Side-chain swaps in a minibinder against a Clostridiaceae glycosyl transferase

The target was a family 2 glycosyl transferase from Clostridiaceae, possibly a single domain of it.

Target sequence: MIDICALVPAHNEEDKIENTIKTIKDSKYIKEVYVIDDGSKDNTALKSGKAGAKVFKLNKNRGKGYALEYGLRKIIDKSEIIVFLDGDLEASSKDIDNLIEPVLKNECDVTIAKFARTKKKGGFGLVKSLAKNGVKYFTDQEIDCTLSGQRAYKTEVLRSIQDIPRKYGVEVGMTIDILKLGFIIKEIEVEMGHRESGRNFKGFIHRGKQFYQILWILIQKGLGWEI

Starting binder: GLRLIAPAFSNPSYSFSSYRNYSYSLSYDSSSDRYRLRATKDGSSSDRYIDPDDVEKFTDDDGNEIVVVAGGDDDNEFIFVFMQVD

The two are predicted to dock like this:
């Protein structure tokens, strides 16, 4: 019997968090859902608790990396697999189960959700290129969905990389560290839940900040970039 | 002033060599409530006016003040990262 927990960082997600938690709780494998409320000013924490999640609330917005690190310290001894899921998740419980199963079957140490290819670009081409090329530079491995926050981990992997970046770049930094340690990452294709009329996503919110954050992580790991 | 630390372009026609000798500056024009991104090469300059909503300002973990301009469309995406220096 393997205990599996979800860790969900959330900030001002009152409109989506309840459905996200319901979807997670419909998983065949997930035993507990832990929400880290990153200083929300809306009803995110209240709705999370009412939907059946265990909630840890930070007193101010500290960033996704900090929230994940905080949550891990609370739950790292509670399960053998930890699943990171965003608070605005738009996937099915079957997608979540498909993400967990390769780790559960010991086929890999980490899975990363890979969304089905769409014909439209989301406007994050430069950000995605920086992340993918950065991982390739440090590890000689190509991870197409380096920026995906939906991931399942053997807990031993998370223990091995205890220095998770506190504010940003979590996905890129962790991916590099995990691969350098020789763990196996597998990208798992999941379906996006969008209909034809709704397949346009918000494009460019915070892409410049995200670009800088990724660049910073790569510089800290020793990438020499001259402008 | 603001120091450019990273220009990036998605269009291959704007390769690194094509923009290698450009000088980029960013300033705020209060009369129009827009930012001016100025590219200068060989004494000639061109300006692009940027909506404040396309400019992100924040302080990083080390206390550096960062200003990022992101824009363009899917085929002509650009990102400029500036750092406030003494």

Every structure here was modelled, and every gain, loss or lack of change is a computed estimate rather than a measurement.

The binder mutant A6R+E56L+D61E was expected to reduce affinity sharply. A6, on strand 1, had grazed the target's F211 and L215, and E56, on strand 5, had brushed its H206, G208 and K209. Loop residue D61 had formed a salt bridge with target K167. Arginine may suit that greasy patch poorly, and leucine cannot hydrogen-bond through its side chain, but the mutant could not be placed reliably.

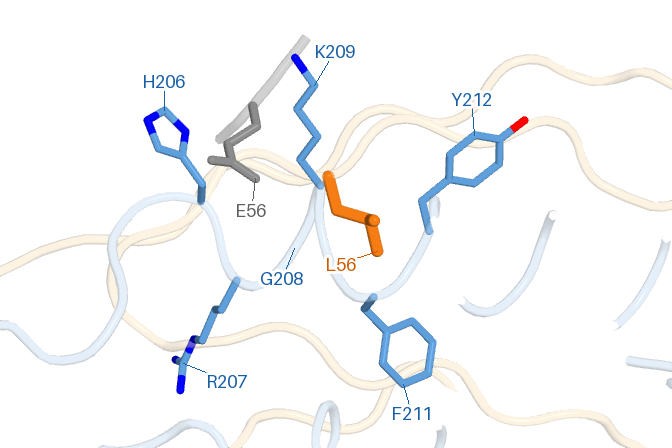
E56L overlaid on the earlier pose near target H206, G208 and K209, with the old side chain gray, the new one orange and target residues blue. Only one of the repeated predictions is pictured each time, with dashes for its possible hydrogen bonds; the text counts only contacts that most of the models share.

F58L+I66V+E77L was far less likely to bind, by the model. F58 on strand 5 and I66 on strand 6 had both rested against target Y212. E77, on strand 7, had hydrogen-bonded to the backbone of target G125 and L126 and paired with R207. Trimming two hydrophobic side chains while removing that carboxylate plausibly weakened both patches, and no dependable complex emerged.

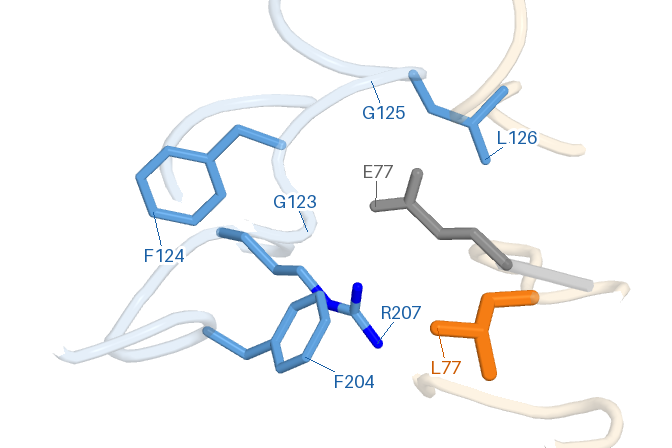
E77L overlaid on the earlier pose beside target G125, L126 and R207.

A6T+D60M+F78Q was expected to reduce affinity. A6 and strand 7's F78 had made only glancing contacts, whereas D60, on strand 5, had hydrogen-bonded to target Y212. Methionine would give up that bond, a possible explanation that the uncertain pose could not confirm.

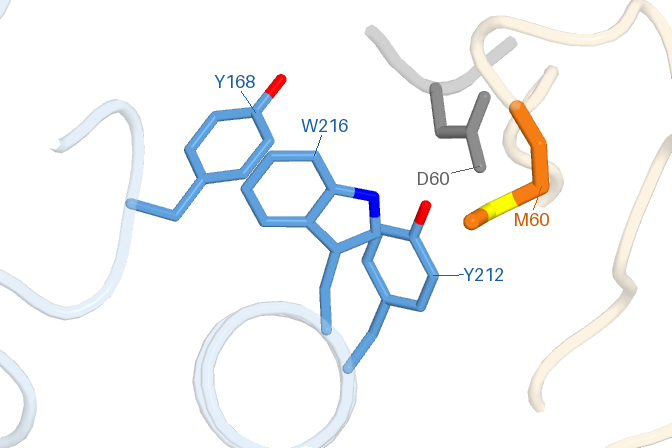
D60M with target Y168, Y212 and W216.

The single swap F9K made binding less likely in the model and left the pose unsettled. F9, on strand 1, had only skimmed target L126, so its contacts explained little. The ring may have supported the binder's own fold.

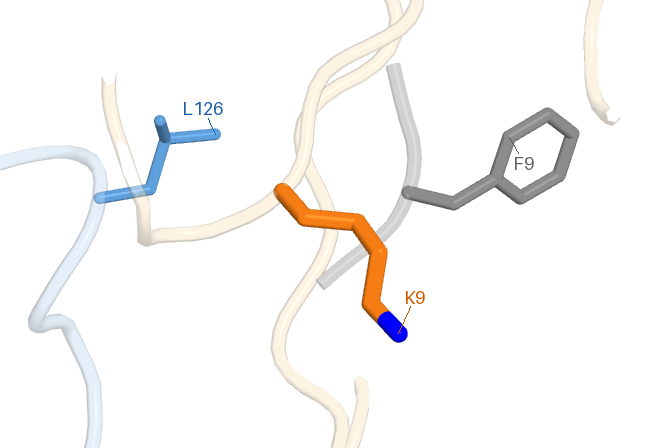
F9K beside target L126.

For F9Y+D61M+D74N, the expectation was a steep fall in affinity. Tyrosine kept the ring at position 9, but the loop swaps removed two negative charges: D61 had paired with target K167, and D74 had lain against target K121. Losing acids beside lysines could have been costly, although there was no trustworthy structure to check.

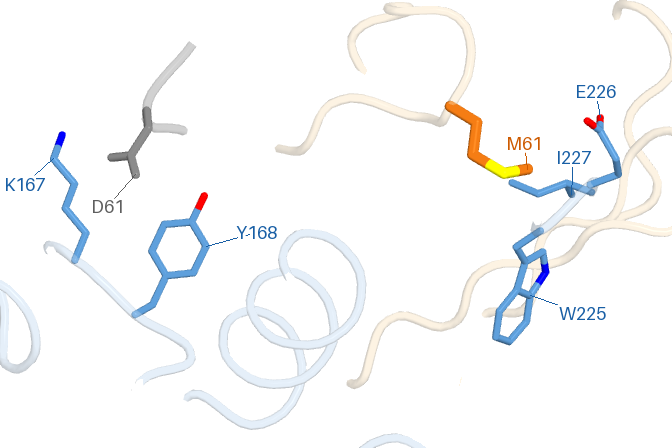
D61M overlaid on the earlier pose near target K167 and Y168.

I5W+F58W+I66M was much less likely to bind, by the model. All three original side chains had met target Y212, with strand 1's I5 also reaching I227. Two tryptophans and a flexible methionine may have crowded this cluster, and the binder found no convincing position.

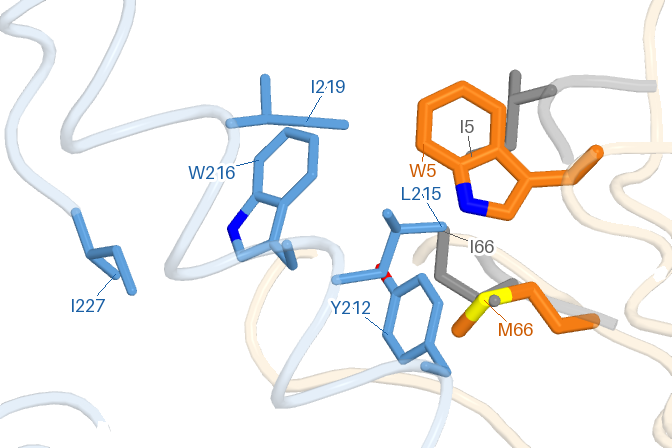
I5W and I66M with target Y212, L215, W216 and I227.

V68S was expected to enhance affinity, and it became the current lead. On strand 6, the serine sat against target G208 just as the valine had. Glycine leaves the helix backbone exposed, so a smaller side chain may have let the sheet settle more comfortably. Binder E77 gained a contact with target G123, while binder D61 and V81 lost theirs with target Y168 and F211, respectively.

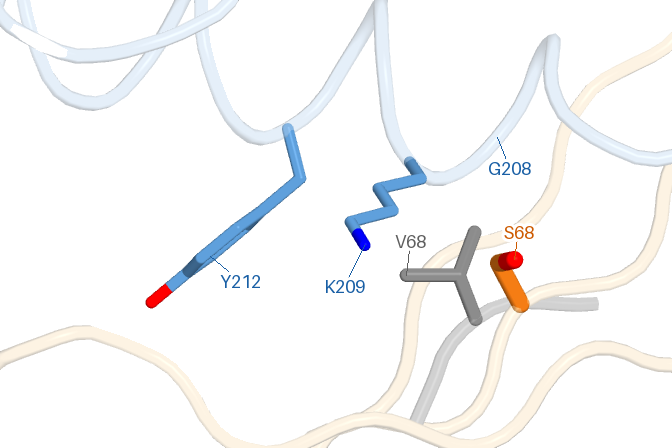
V68S with target G208, K209 and Y212.

Adding E56K+I66T+G71N to that lead made binding far less likely, by the model, with no reliable pose. E56 now hydrogen-bonded to target H206 and lay against K209, so lysine would bring like charges together. Threonine also offered target Y212 less hydrophobic surface than I66 had. G71, on strand 6, had made no lasting contact.

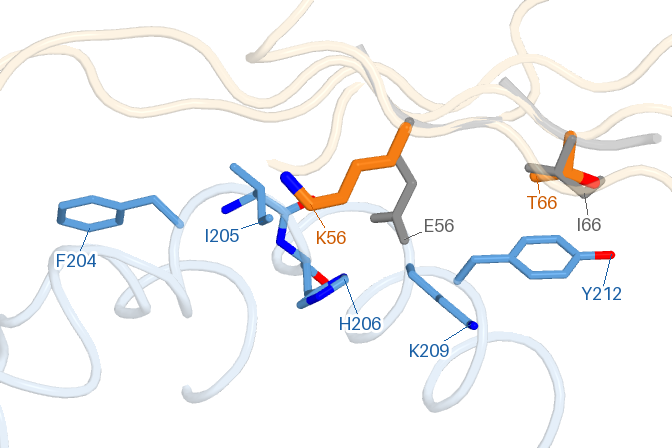
E56K and I66T overlaid on the earlier pose near target H206, K209 and Y212.

A large drop in affinity was expected from I5W+D53I+I79P. I5 had only grazed target E226 in the current lead, and loop residue D53 had no regular partner, but I79 had nestled among target L126, R207 and F211. Proline there would shrink that contact and probably disrupt strand 7, which would fit the lack of a credible complex.

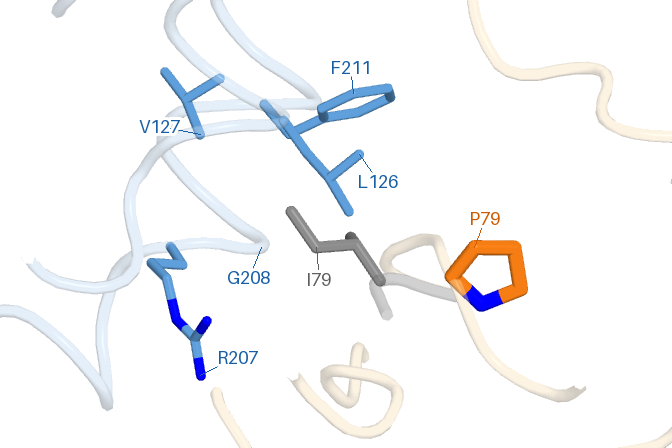
I79P overlaid on the earlier pose among target L126, R207 and F211.

By the model, E56R+E77L+M83R was far less likely to bind, and its placement was uncertain. Position 56 again turned positive beside target H206 and K209, while E77, then touching target G123 and L126, again lost its carboxylate. M83, on strand 7, had been clear of the target. The added positive charge probably suited this basic surface poorly.

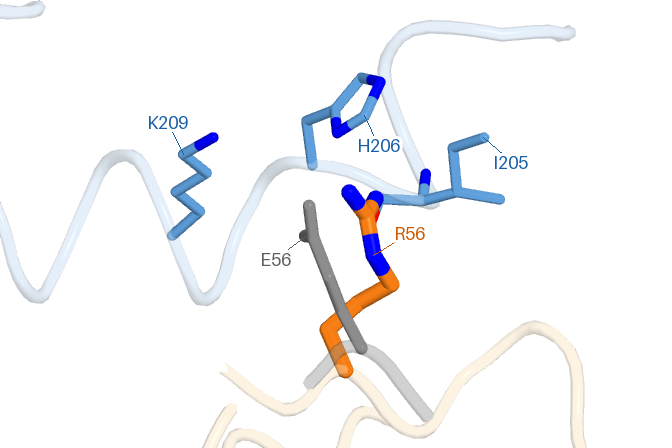
E56R overlaid on the earlier pose near target I205, H206 and K209.

P7A+R48Y+D53Q was expected to enhance affinity and became the current lead. Positions 7 and 48, on strands 1 and 4, had no consistent target contact before or after. Q53, longer than aspartate and uncharged, reached target F201, and binder I5 regained target Y212. Removing a proline may also have steadied strand 1, but the three contributions could not be separated.

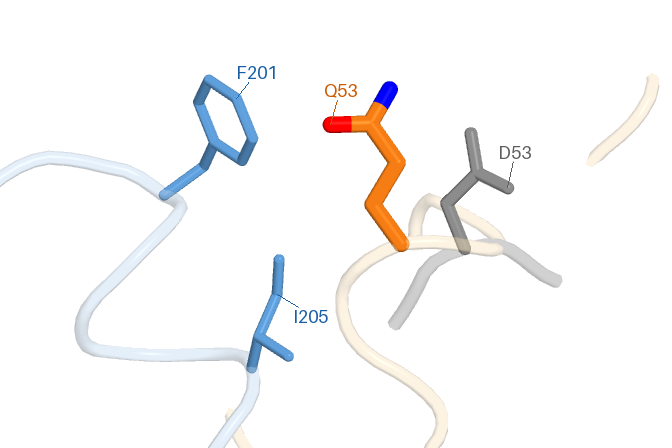
D53Q with target F201 and I205.

E56D+F58Y+D62N came out less likely to bind in the model. E56 had touched target I205 and hydrogen-bonded to H206 and the backbone of K209; the shorter aspartate merely leaned on K209. Y58 kept the phenylalanine's contacts with target K209 and Y212, and loop position 62 lost a faint one with target W216. Lost reach at position 56 seemed the likeliest cause.

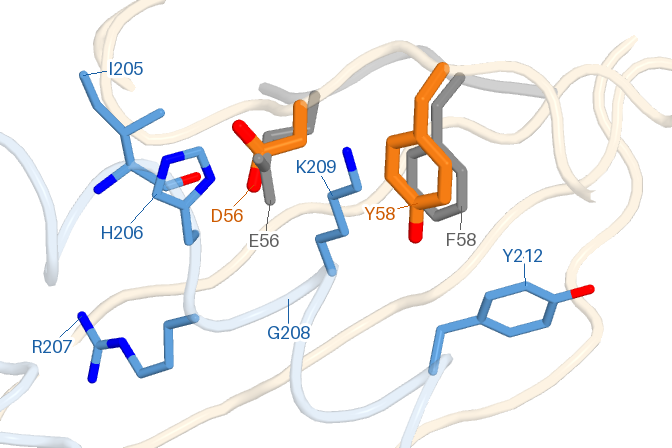
E56D and F58Y with target I205, H206, K209 and Y212.

S18D was expected to leave affinity about the same, and the lead was kept. Neither side chain at this loop position engaged the target consistently.

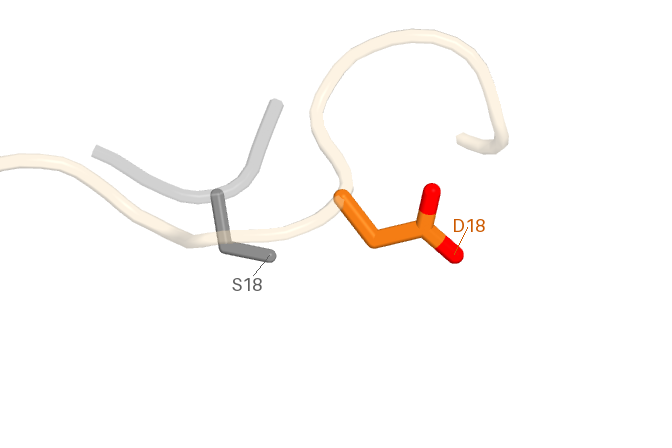
S18D, with the old binder overlaid on the new pose and no target residue close enough to draw.

F16P+S18D+D60E was more likely to bind, by the model, and took over as the current lead. E60 stayed against target Y212 but traded its hydrogen bond there for one to Q213 and a salt bridge with K167, plausibly thanks to its extra methylene. In the loop, P16 brushed target I227 and D18 remained free. Strand 1 also engaged the target's tail: binder L4 met I227, A6 met W225, and I5 made a backbone hydrogen bond to W225. Since S18D alone had been neutral, the other two swaps were the likelier contributors.

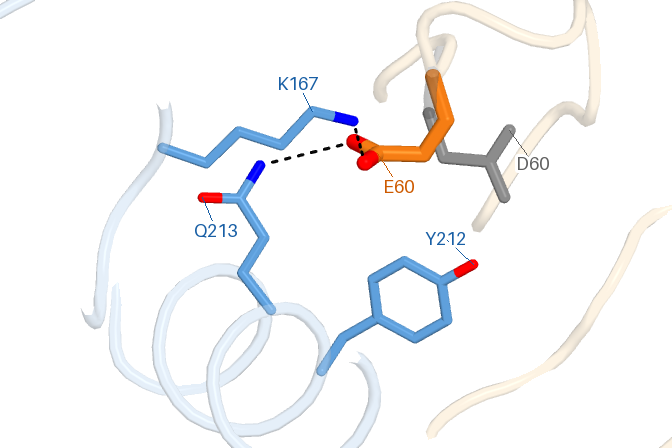
D60E with target K167, Y212 and Q213.

F9Y+F58N+E77D was expected to reduce affinity greatly and gave no dependable pose. F9 was still marginal to the interface. Asparagine removed the ring lying against target K209 and Y212, and aspartate may have been too short to preserve E77's bonds to target R207 and the L126 backbone.

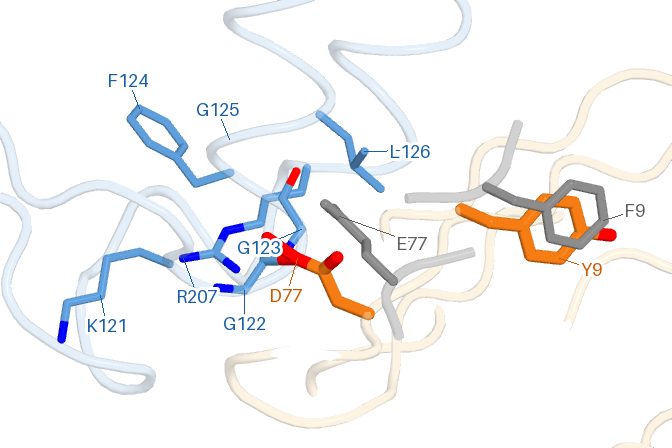
E77D and F9Y with target G125, L126 and R207.

With I5W+S10D+I79V, the model made binding less likely. W5 spread across target Y212, L215 and I219, but its backbone bond to W225 was lost, as were the holds of binder L4, A6 and R20 on the tail. Loop residue D10 pressed a charge against hydrophobic target L126, and the smaller V79 kept target L126 and F211 but lost R207. New contacts from binder E56, E60 and D74 evidently did not compensate.

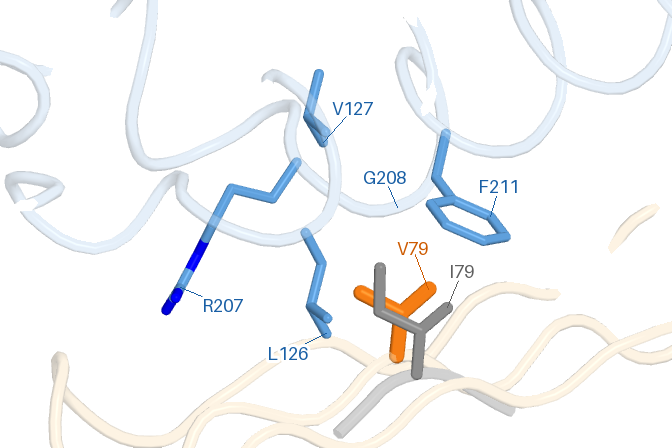
I79V with target L126, R207 and F211.

L4P+D54N+F58Y was expected to enhance affinity, making it the current lead. P4, on strand 1, let go of target I227, while binder I5 moved there from Y212. Binder R20 shifted its hydrogen bond from the backbone of target I227 to that of E226. Loop residue N54 newly grazed target I205 and R207, and Y58 retained target K209 and Y212. These contacts did not clearly explain the gain, and F58Y had also appeared in a weaker mutant.

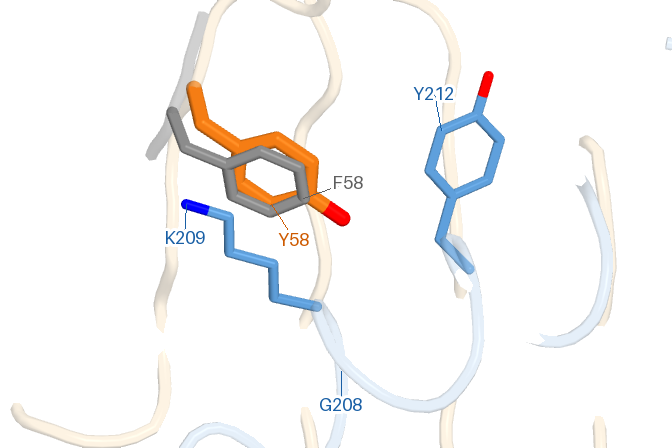
F58Y with target G208, K209 and Y212.

E77A alone was far less likely to bind, by the model, and could not be positioned with confidence. E77 had lain against target F124 and L126 and hydrogen-bonded to the G125 backbone at the start of a helix. Exposed backbone amides there suit a carboxylate, and a need for both charge and reach would also fit the mutants carrying leucine or aspartate.

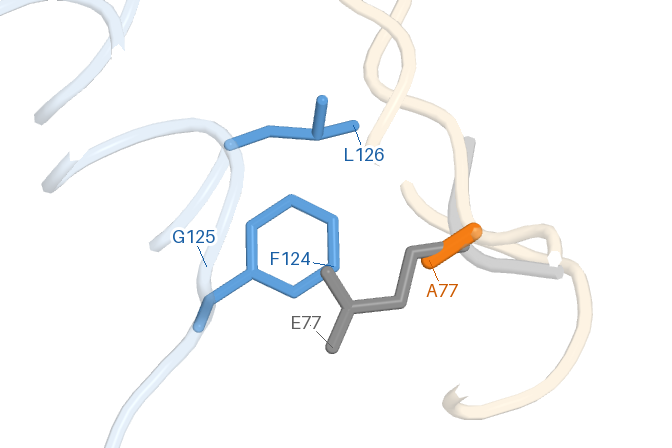
E77A overlaid on the earlier pose beside target F124, G125 and L126.

The best design therefore carried L4P+P7A+F16P+S18D+R48Y+D53Q+D54N+F58Y+D60E+V68S. It had a confidently modelled interface and was expected to bind far better than the starting binder.

Final binder: GLRPIAAAFSNPSYSPSDYRNYSYSLSYDSSSDRYRLRATKDGSSSDYYIDPQNVEKYTEDDGNEIVSVAGGDDDNEFIFVFMQVD

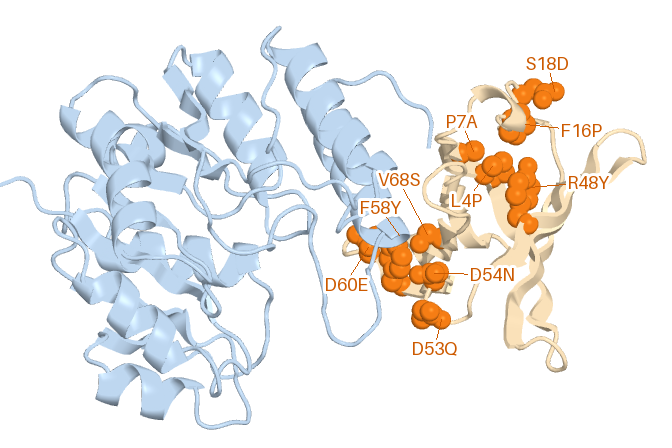
The final complex, with the target pale blue, the binder pale orange and side chains that differ from the start shown as orange spheres.

The predictions favored a sheet with a hydrophobic center and long acidic side chains around it. Binder A8 and I79 covered target L126 and F211, while I66, V81 and an aromatic residue at 58, phenylalanine or tyrosine, covered target Y212. Position 68 did better with serine than valine opposite target G208, and I5, A6 and R20 held the target's W225 to I227 tail. Glutamate was favored at 77 for the target's G125 backbone, at 56 for its H206 and K209, and at 60 for its K167.

The predictions argued most directly against removing E77 or putting lysine at 9. On evidence from combined swaps only, they also disfavored shortening the glutamates at 56 and 77, a positive charge at 56, tryptophan at 5, and proline or valine in place of I79.